Designing an antibody Fv against a Mesorhizobium UDP binding domain

The binder covered a loop rich in acidic residues, a neighbouring helix with small and hydrophobic side chains, and a pair of charged strand residues. This surface belongs to a UDP binding domain-containing protein from an unclassified Mesorhizobium, and the sequence may represent just one domain.

Target: MPVVGSRILVMGAAFKENCPDLRNSKVADIVTRLKEYNAGIDIWDPWVDAQECARAFGITSMKDIPDEPYDGVIVAVGHRQFRALGVDGLQALCKTPGVIYDIKGLFRRHVTDGRF

Starting Fv: VH: QVQLTESGPGLVAPSQSLSITCTVSGFSLTDYAIHWVRQPPGKGLEWLVVIYRDDDAEYNSALKSRLSISKDNSKSQVFLKMNSLQTDDTAMYYCARWNDGEYWGQGTTLTVSS VL: DIELTQSPATLSVTPGDSVSLSCRASQSIVIFLHWYQQKSHESPRLLIKYISESLSGIPSRFSGSGSGTDFTLSINSVETEDFGMYFCQQRFDHRYTFGGGTKLEIK

Co-folded model of the target and the binder:
Amino acid sequence: MPVVGSRILVMGAAFKENCPDLRNSKVADIVTRLKEYNAGIDIWDPWVDAQECARAFGITSMKDIPDEPYDGVIVAVGHRQFRALGVDGLQALCKTPGVIYDIKGLFRRHVTDGRF
Amino acid sequence: QVQLTESGPGLVAPSQSLSITCTVSGFSLTDYAIHWVRQPPGKGLEWLVVIYRDDDAEYNSALKSRLSISKDNSKSQVFLKMNSLQTDDTAMYYCARWNDGEYWGQGTTLTVSS
Amino acid sequence: DIELTQSPATLSVTPGDSVSLSCRASQSIVIFLHWYQQKSHESPRLLIKYISESLSGIPSRFSGSGSGTDFTLSINSVETEDFGMYFCQQRFDHRYTFGGGTKLEIK
Repeated sequence: MPVVGSRILVMGAAFKENCPDLRNSKVADIVTRLKEYNAGIDIWDPWVDAQECARAFGITSMKDIPDEPYDGVIVAVGHRQFRALGVDGLQALCKTPGVIYDIKGLFRRHVTDGRF
Repeated sequence: QVQLTESGPGLVAPSQSLSITCTVSGFSLTDYAIHWVRQPPGKGLEWLVVIYRDDDAEYNSALKSRLSISKDNSKSQVFLKMNSLQTDDTAMYYCARWNDGEYWGQGTTLTVSS
Repeated sequence: DIELTQSPATLSVTPGDSVSLSCRASQSIVIFLHWYQQKSHESPRLLIKYISESLSGIPSRFSGSGSGTDFTLSINSVETEDFGMYFCQQRFDHRYTFGGGTKLEIK
């Protein structure tokens, strides 16, 4: 899947799960790297303040689950809202074909190319 | 201030083609998908098609052979085309945005009659 | 394709009654089930998203429940403005299917 022109969903912006704290979040590195590939980036985090996220990452985060599918989905923080989706719910956020990357290992039988 | 407005021909003869336009304001088509839904008189809702912000589309599988969708981001317009119209295509046609809020147009009526 | 079956097709009630409307999916749709209300001559109005999340401004008498394949919209103490059509919708498979609807009417 070509990264240029891709739409990527980053799930989580907080420093840690179930917390609104953006300070020292490693998600910033993920966003910076995706920007280097000129990817279109959306962030979904139900905990963090959207305007604080915009100041920190240059992207206003969404509080609600997105209704559009993405070329790639990165699970960066283990918020309980994300765990509740399960493998099938996570796959519903991604196009076919698409790529799912589960940085925190929240889902059993993880693969780097979207196999669950 | 998000608004969607449908416009179409109103009355069309059988076997002809339909072209309906959804004009949007208060947001950019480069940021949000647009859906089309129809409702025959006295009947339920039928989802037809979506065009995503990147111009990719998904169609109702039963209607895919007759439907096409396109858009002009600079004019804030989405175009629905349906070929080979029959009388049972008579319906109210809506466009809608379902991401980051829930917005529907008022709908436009299509009557297919000879 | 995913099918949504709503029952009953028509529900006749007196204002003040409490009712439940059923939506059943032909396969699991996880949490991707929404409920719409449509009154005569109006566009559909989203009431509940993701099974149980009420939208702002929706009266608290409306609630959703269920999981996987079986979903319920409950209306506690129906009011006269509640009469109309109710549709469930799934957004799991990018085909955005609606159910056939339940008509809530005065007895």

All structures and binding effects here were computational predictions, with no experimental measurement behind them. Binder residues are marked HC (heavy chain) or LC (light chain), and unmarked residues are the target's. Numbering runs sequentially along each chain.

At the start, the HC lay against Asp67, Glu68 and Pro69 in the loop and reached Arg7 and Asp42 on the strands. The LC covered Asp64, Ile65 and Asp67, along with the helix from Leu85 to Ala92. Each step was made on the running best and compared with it.

Step 1 changed HC aspartate 31 to isoleucine and LC arginine 91 to glutamine. The aspartate had grazed Glu68, and the arginine had formed a salt bridge with Asp67. The pair was predicted to be severely damaging and was dropped. No reliable complex emerged, possibly because glutamine cannot offset the charge of Asp67.

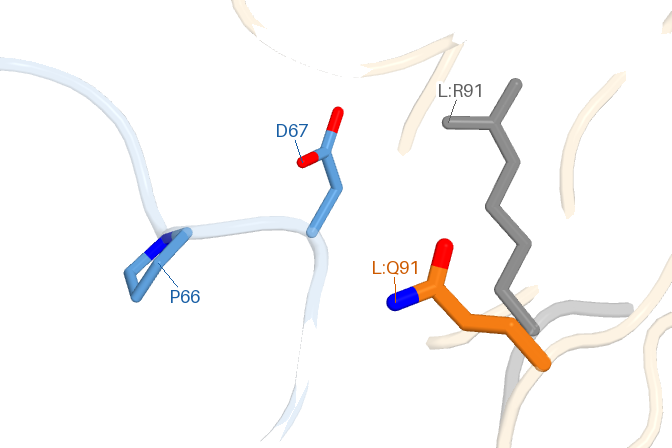
LC arginine 91 to glutamine near Pro66 and Asp67, with the old side chain gray, the new one orange and target residues blue. Throughout, dashed lines are the polar contacts of just the one model drawn; some don't hold up in repeat predictions, and the text doesn't count them.

Step 2 combined HC tyrosine 32 to lysine, LC isoleucine 31 to leucine, LC lysine 49 to valine and LC phenylalanine 92 to isoleucine. The old residues had, respectively, brushed Glu68, touched Leu85, paired with Asp64, and rested on Asp88 and Ala92. The set was predicted to be neutral and was not kept. The binder shifted, bringing LC Leu31 against Gln81 and Ala84. HC Lys32 still only brushed Glu68, while LC Val49 and LC Ile92 held no contact. New packing around Ala84 may have offset the losses.

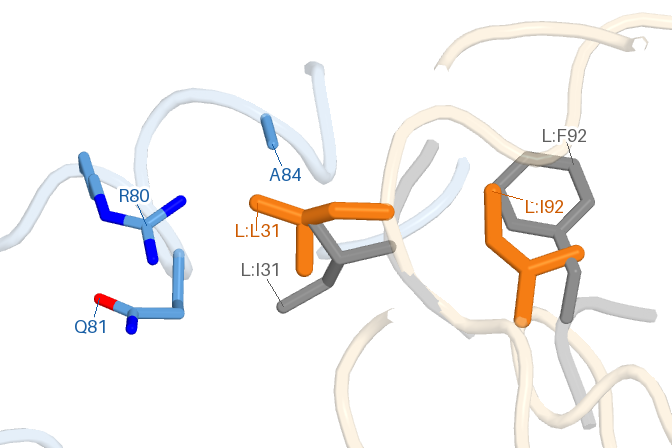
LC isoleucine 31 to leucine and LC phenylalanine 92 to isoleucine with Arg80, Gln81 and Ala84, the old binder overlaid on the new pose.

In step 3, the substitutions were HC aspartate 54 to glutamate, HC asparagine 99 to histidine and LC phenylalanine 32 to leucine. The aspartate had paired with Lys95, the asparagine had touched Asp67, and the phenylalanine had covered Leu85, Gly89 and Ala92. Together they were predicted to boost binding, and the variant became the running best. HC Glu54 now lay against Arg7, and LC Leu32 made only light contact. HC His99 met Met62, Pro66 and Asp67 and hydrogen bonded to the Ile65 backbone. A ring offering both packing and hydrogen bonding plausibly suits this loop, though its share was not isolated.

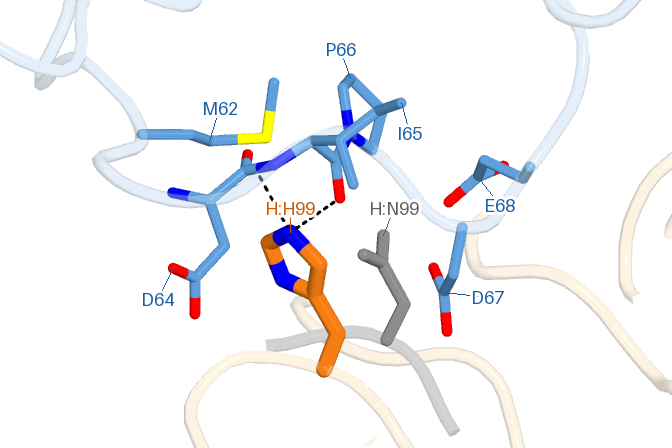
HC asparagine 99 to histidine beside Met62 and the stretch from Asp64 to Glu68.

Step 4 made LC valine 30 to isoleucine, LC phenylalanine 92 to threonine and LC tyrosine 96 to phenylalanine. The valine had touched Leu85 and Asp88, the phenylalanine Asp88 and Ala92, and the tyrosine had hydrogen bonded to the Asp67 backbone. Predicted to be strongly deleterious, the set was discarded. The model could not place the binder with confidence, perhaps because helix packing and a loop contact were disturbed together.

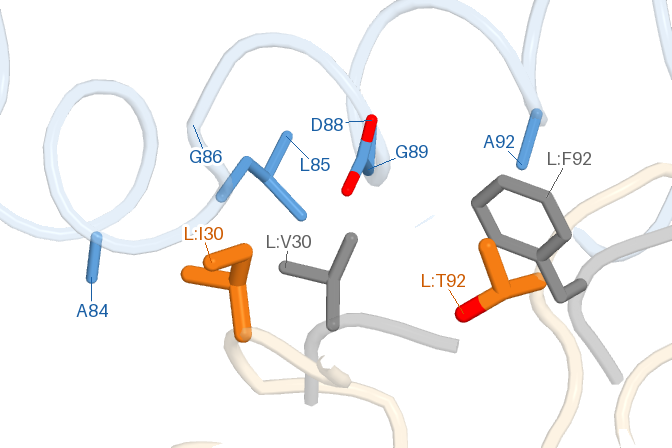
LC valine 30 to isoleucine and LC phenylalanine 92 to threonine near Leu85, Asp88 and Ala92.

Step 5 paired HC alanine 33 to phenylalanine with LC phenylalanine 92 to histidine. The alanine had just reached Asp67, and the phenylalanine had lain on Asp88 and Ala92. This was predicted to diminish binding sharply, so the running best stood. No dependable arrangement was found. A bulky ring at HC 33 may have crowded the loop, or the more polar histidine may have fitted the helix poorly.

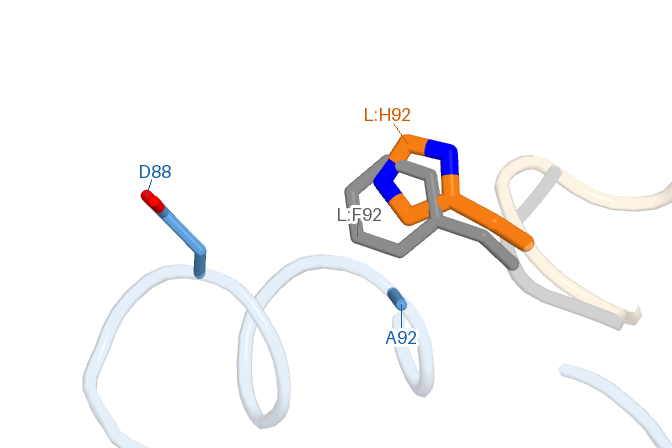
LC phenylalanine 92 to histidine with Asp88 and Ala92, the variant overlaid on the earlier pose.

Step 6 tried HC tryptophan 98 to phenylalanine and LC tyrosine 96 to asparagine. The tryptophan had skimmed Asp67, whose backbone was hydrogen bonded to the tyrosine. The pair was predicted to be beneficial and was carried forward. HC Phe98 still only skimmed Asp67, LC Asn96 made no lasting contact, and LC Val30 left Asp88. The contacts do not explain the gain.

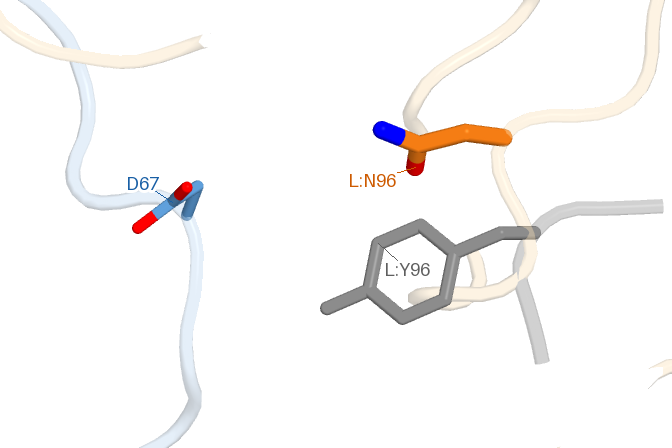
LC tyrosine 96 to asparagine beside Asp67.

Step 7 brought together HC arginine 53 to histidine, LC tyrosine 50 to arginine and LC phenylalanine 92 to isoleucine. Despite sitting near the like-charged Arg7, the arginine had formed salt bridges with Asp42 and Glu68 and hydrogen bonded to Tyr70. The tyrosine had touched Ile65, and the phenylalanine Asp88 and Ala92. The combination was predicted to be highly damaging and was rejected. The binder had no well-defined placement. Histidine, shorter and mostly uncharged, probably could not link the acidic residues as arginine had.

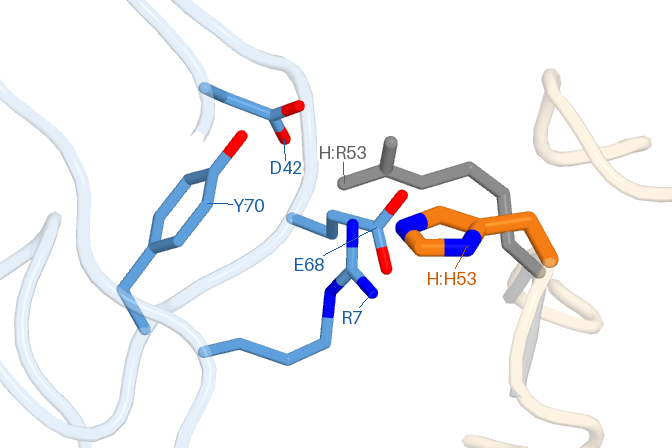
HC arginine 53 to histidine with Arg7, Asp42, Glu68 and Tyr70, the variant overlaid on the earlier pose.

Step 8 introduced HC phenylalanine 98 to asparagine, LC leucine 32 to arginine and LC lysine 49 to tyrosine. The phenylalanine had grazed Asp67, the leucine had grazed Ile65 and Leu85, and the lysine had paired with Asp64. These were predicted to be deleterious and were left behind. LC Arg32 leaned on Ile65, the other new residues held no contact, and HC His99 lost a hydrogen bond to the Asp64 backbone. A looser hold on Asp64 may have contributed, although losing the lysine had been tolerated in step 2.

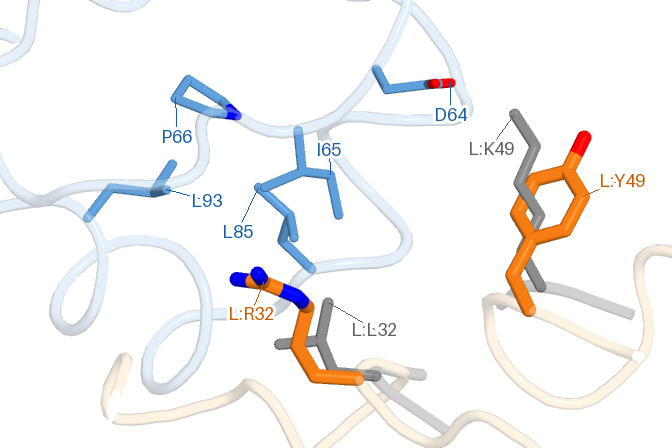
LC leucine 32 to arginine and LC lysine 49 to tyrosine near Asp64, Ile65 and Leu85.

Step 9 comprised HC alanine 33 to serine, LC tyrosine 50 to threonine, LC aspartate 93 to serine and LC asparagine 96 to tryptophan. The alanine had brushed Asp67 and the tyrosine had touched Ile65, while the others had no regular partner. The set was predicted to be advantageous and became the running best. HC Ser33 hydrogen bonded to Glu68, LC Trp96 lay against Asp67, and the unchanged HC His35 gained a hydrogen bond to Asp67. LC Thr50 and LC Ser93 made no lasting contact. The benefit likely came from surrounding the loop's acidic residues more fully.

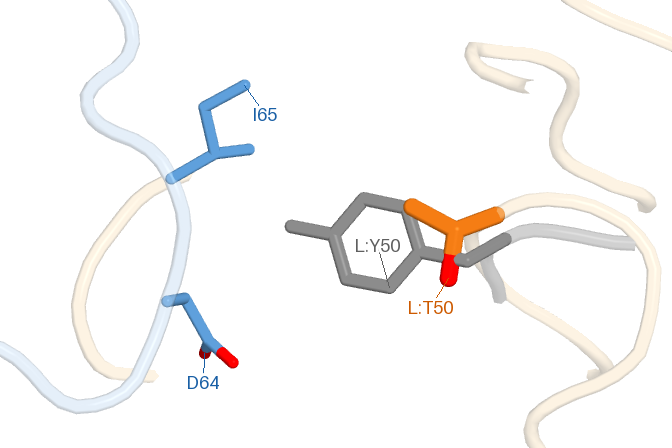
LC tyrosine 50 to threonine beside Asp64 and Ile65.

Step 10 changed HC arginine 53 to leucine, LC leucine 32 to methionine and LC phenylalanine 92 to tyrosine. The arginine had engaged Asp42, Glu68 and Tyr70, the leucine Leu85, and the phenylalanine Asp88 and Ala92. The changes were predicted to diminish binding greatly and were not adopted. No trustworthy complex formed, which would fit leucine's inability to supply charge or side-chain hydrogen bonds at HC 53.

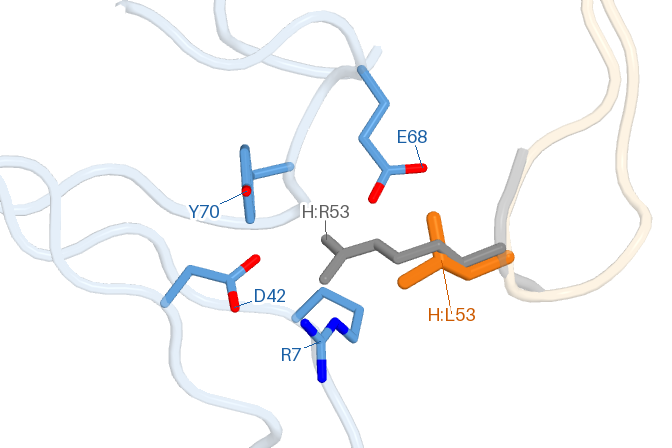
HC arginine 53 to leucine with Arg7, Asp42, Glu68 and Tyr70, the variant overlaid on the earlier pose.

In step 11 came HC tyrosine 52 to arginine, HC arginine 53 to histidine and LC tryptophan 96 to serine. The tyrosine had covered Glu68 and Pro69, the arginine had bridged Asp42 and Glu68, and the tryptophan had touched Asp67. Predicted to be very damaging, the variant was set aside. Its placement was uncertain. An arginine one position earlier apparently could not make up for the original, especially with aromatic packing removed too.

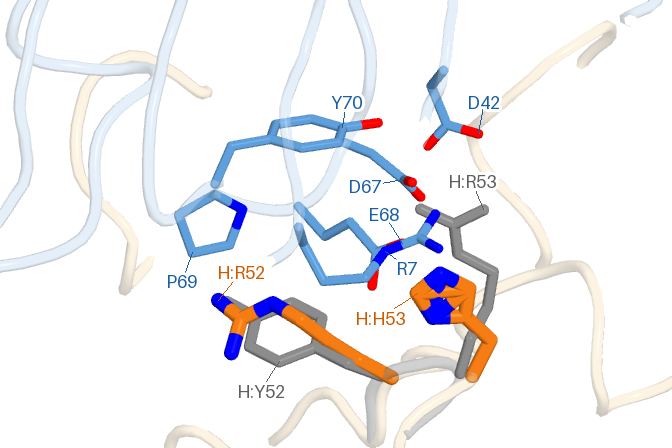
HC tyrosine 52 to arginine and HC arginine 53 to histidine near Asp42, Glu68 and Pro69, the variant overlaid on the earlier pose.

Step 12 combined HC arginine 53 to glutamate, HC phenylalanine 98 to arginine and LC isoleucine 31 to phenylalanine. The arginine had held Asp42, Glu68 and Tyr70, the phenylalanine had skimmed Asp67, and the isoleucine had rested on Ala84 and Leu85. The outcome was predicted to be strongly deleterious, leaving the running best unchanged. The model settled on no reliable complex. Glutamate at HC 53 would probably be repelled by Asp42 and Glu68, though the other substitutions may also have mattered.

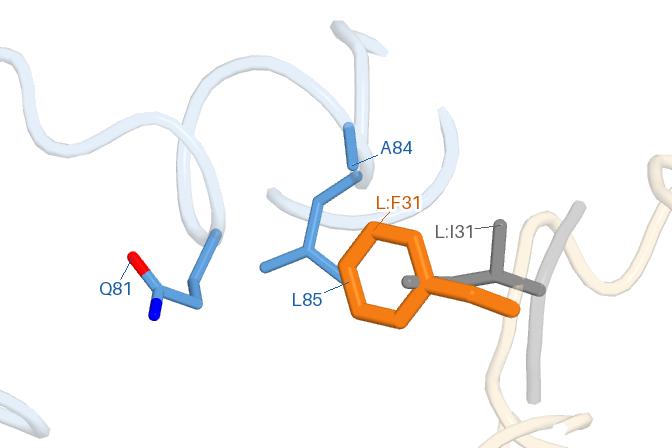
LC isoleucine 31 to phenylalanine with Gln81, Ala84 and Leu85, the variant overlaid on the earlier pose.

Step 13 made HC histidine 99 to glycine, LC leucine 32 to phenylalanine, LC threonine 50 to tyrosine and LC tryptophan 96 to tyrosine. The histidine had touched Met62 and Pro66 and hydrogen bonded to the Asp64 and Ile65 backbone. The leucine had touched Leu85, the tryptophan Asp67, and the threonine nothing steadily. This set was predicted to diminish binding and was dropped. The binder moved, with LC Phe32 reaching Ile65, Gly89 and Ala92, and LC Tyr50 hydrogen bonding to Asp67 and the Pro66 backbone. HC Gly99 hardly met the loop, LC Tyr96 held no contact, and the hydrogen bonds from HC His35 and HC Arg53 to Asp67 and Tyr70 disappeared. The new contacts seemingly did not repay these losses.

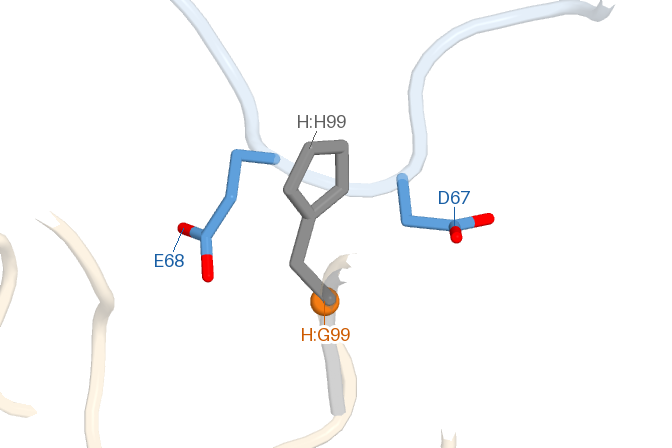
HC histidine 99 to glycine with Asp67 and Glu68, the old binder overlaid on the new pose.

Step 14 tried HC isoleucine 34 to valine and LC leucine 55 to valine, neither in steady contact with the target. The pair was predicted to be tolerated, without gain, and was not kept. The valines made no contacts either, which likely explains the lack of effect.

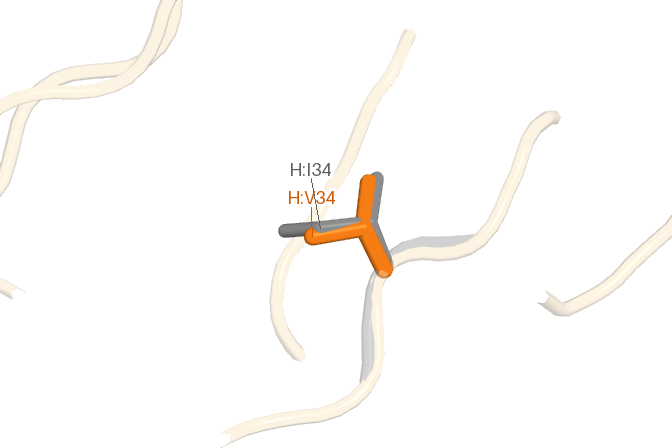
HC isoleucine 34 to valine, with no target residue close enough to draw.

Step 15 joined HC isoleucine 34 to valine with HC alanine 57 to glycine, again at positions without a regular target partner. This was predicted to be neutral, and the running best stayed. Both smaller residues remained out of contact, so the interface presumably felt little change.

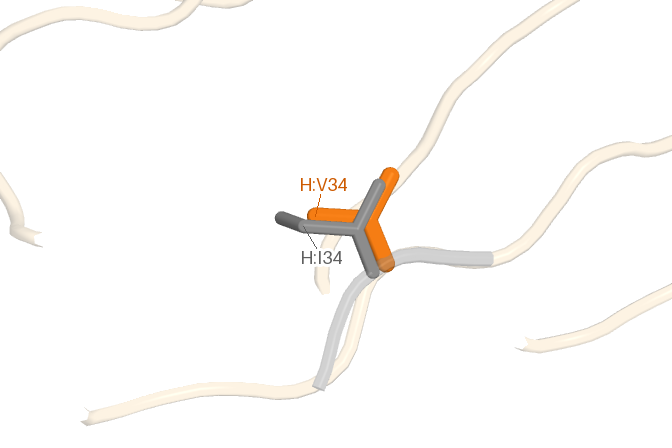
HC isoleucine 34 to valine, shown without target residues because none lies near enough.

The best design overall came from step 9 and included the gains of steps 3 and 6. It was predicted to bind far better than the start, with a confidently modelled interface. It carried HC Ser33, HC Glu54, HC Phe98, HC His99, LC Leu32, LC Thr50, LC Ser93 and LC Trp96.

Final Fv: VH: QVQLTESGPGLVAPSQSLSITCTVSGFSLTDYSIHWVRQPPGKGLEWLVVIYREDDAEYNSALKSRLSISKDNSKSQVFLKMNSLQTDDTAMYYCARFHDGEYWGQGTTLTVSS VL: DIELTQSPATLSVTPGDSVSLSCRASQSIVILLHWYQQKSHESPRLLIKTISESLSGIPSRFSGSGSGTDFTLSINSVETEDFGMYFCQQRFSHRWTFGGGTKLEIK

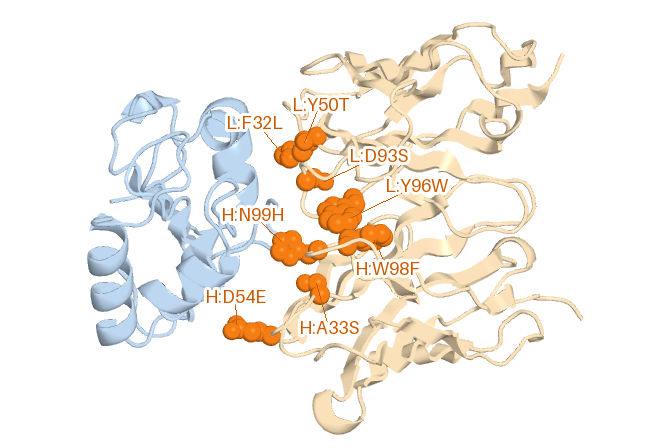
The final complex, with the target pale blue, the binder pale orange and side chains that differ from the start as orange spheres.

For this target, the predictions favored a binder that surrounds the acidic loop with positive charges and hydrogen bond donors. That meant arginine at HC 53 for Asp42, Glu68 and Tyr70, a small hydroxyl side chain at HC 33 for Glu68, histidine at HC 35 for Asp67, and histidine at HC 99 for the loop backbone. HC Tyr52 and LC Trp96 added aromatic packing, while HC Glu54 paired with Arg7 and LC Lys49 with Asp64. The helix was best met by aliphatic residues at LC 30 to 32 around Leu85, with LC Phe92 and LC His94 at Ala92.

The predictions argued most consistently against replacing HC Arg53, and also cautioned against removing LC Arg91, adding bulk at HC 33 or reducing HC 99 to glycine. Replacing LC Phe92 never accompanied a gain, and trimming residues outside the interface achieved nothing. Since every step changed more than one residue, these preferences remain inferences from combinations.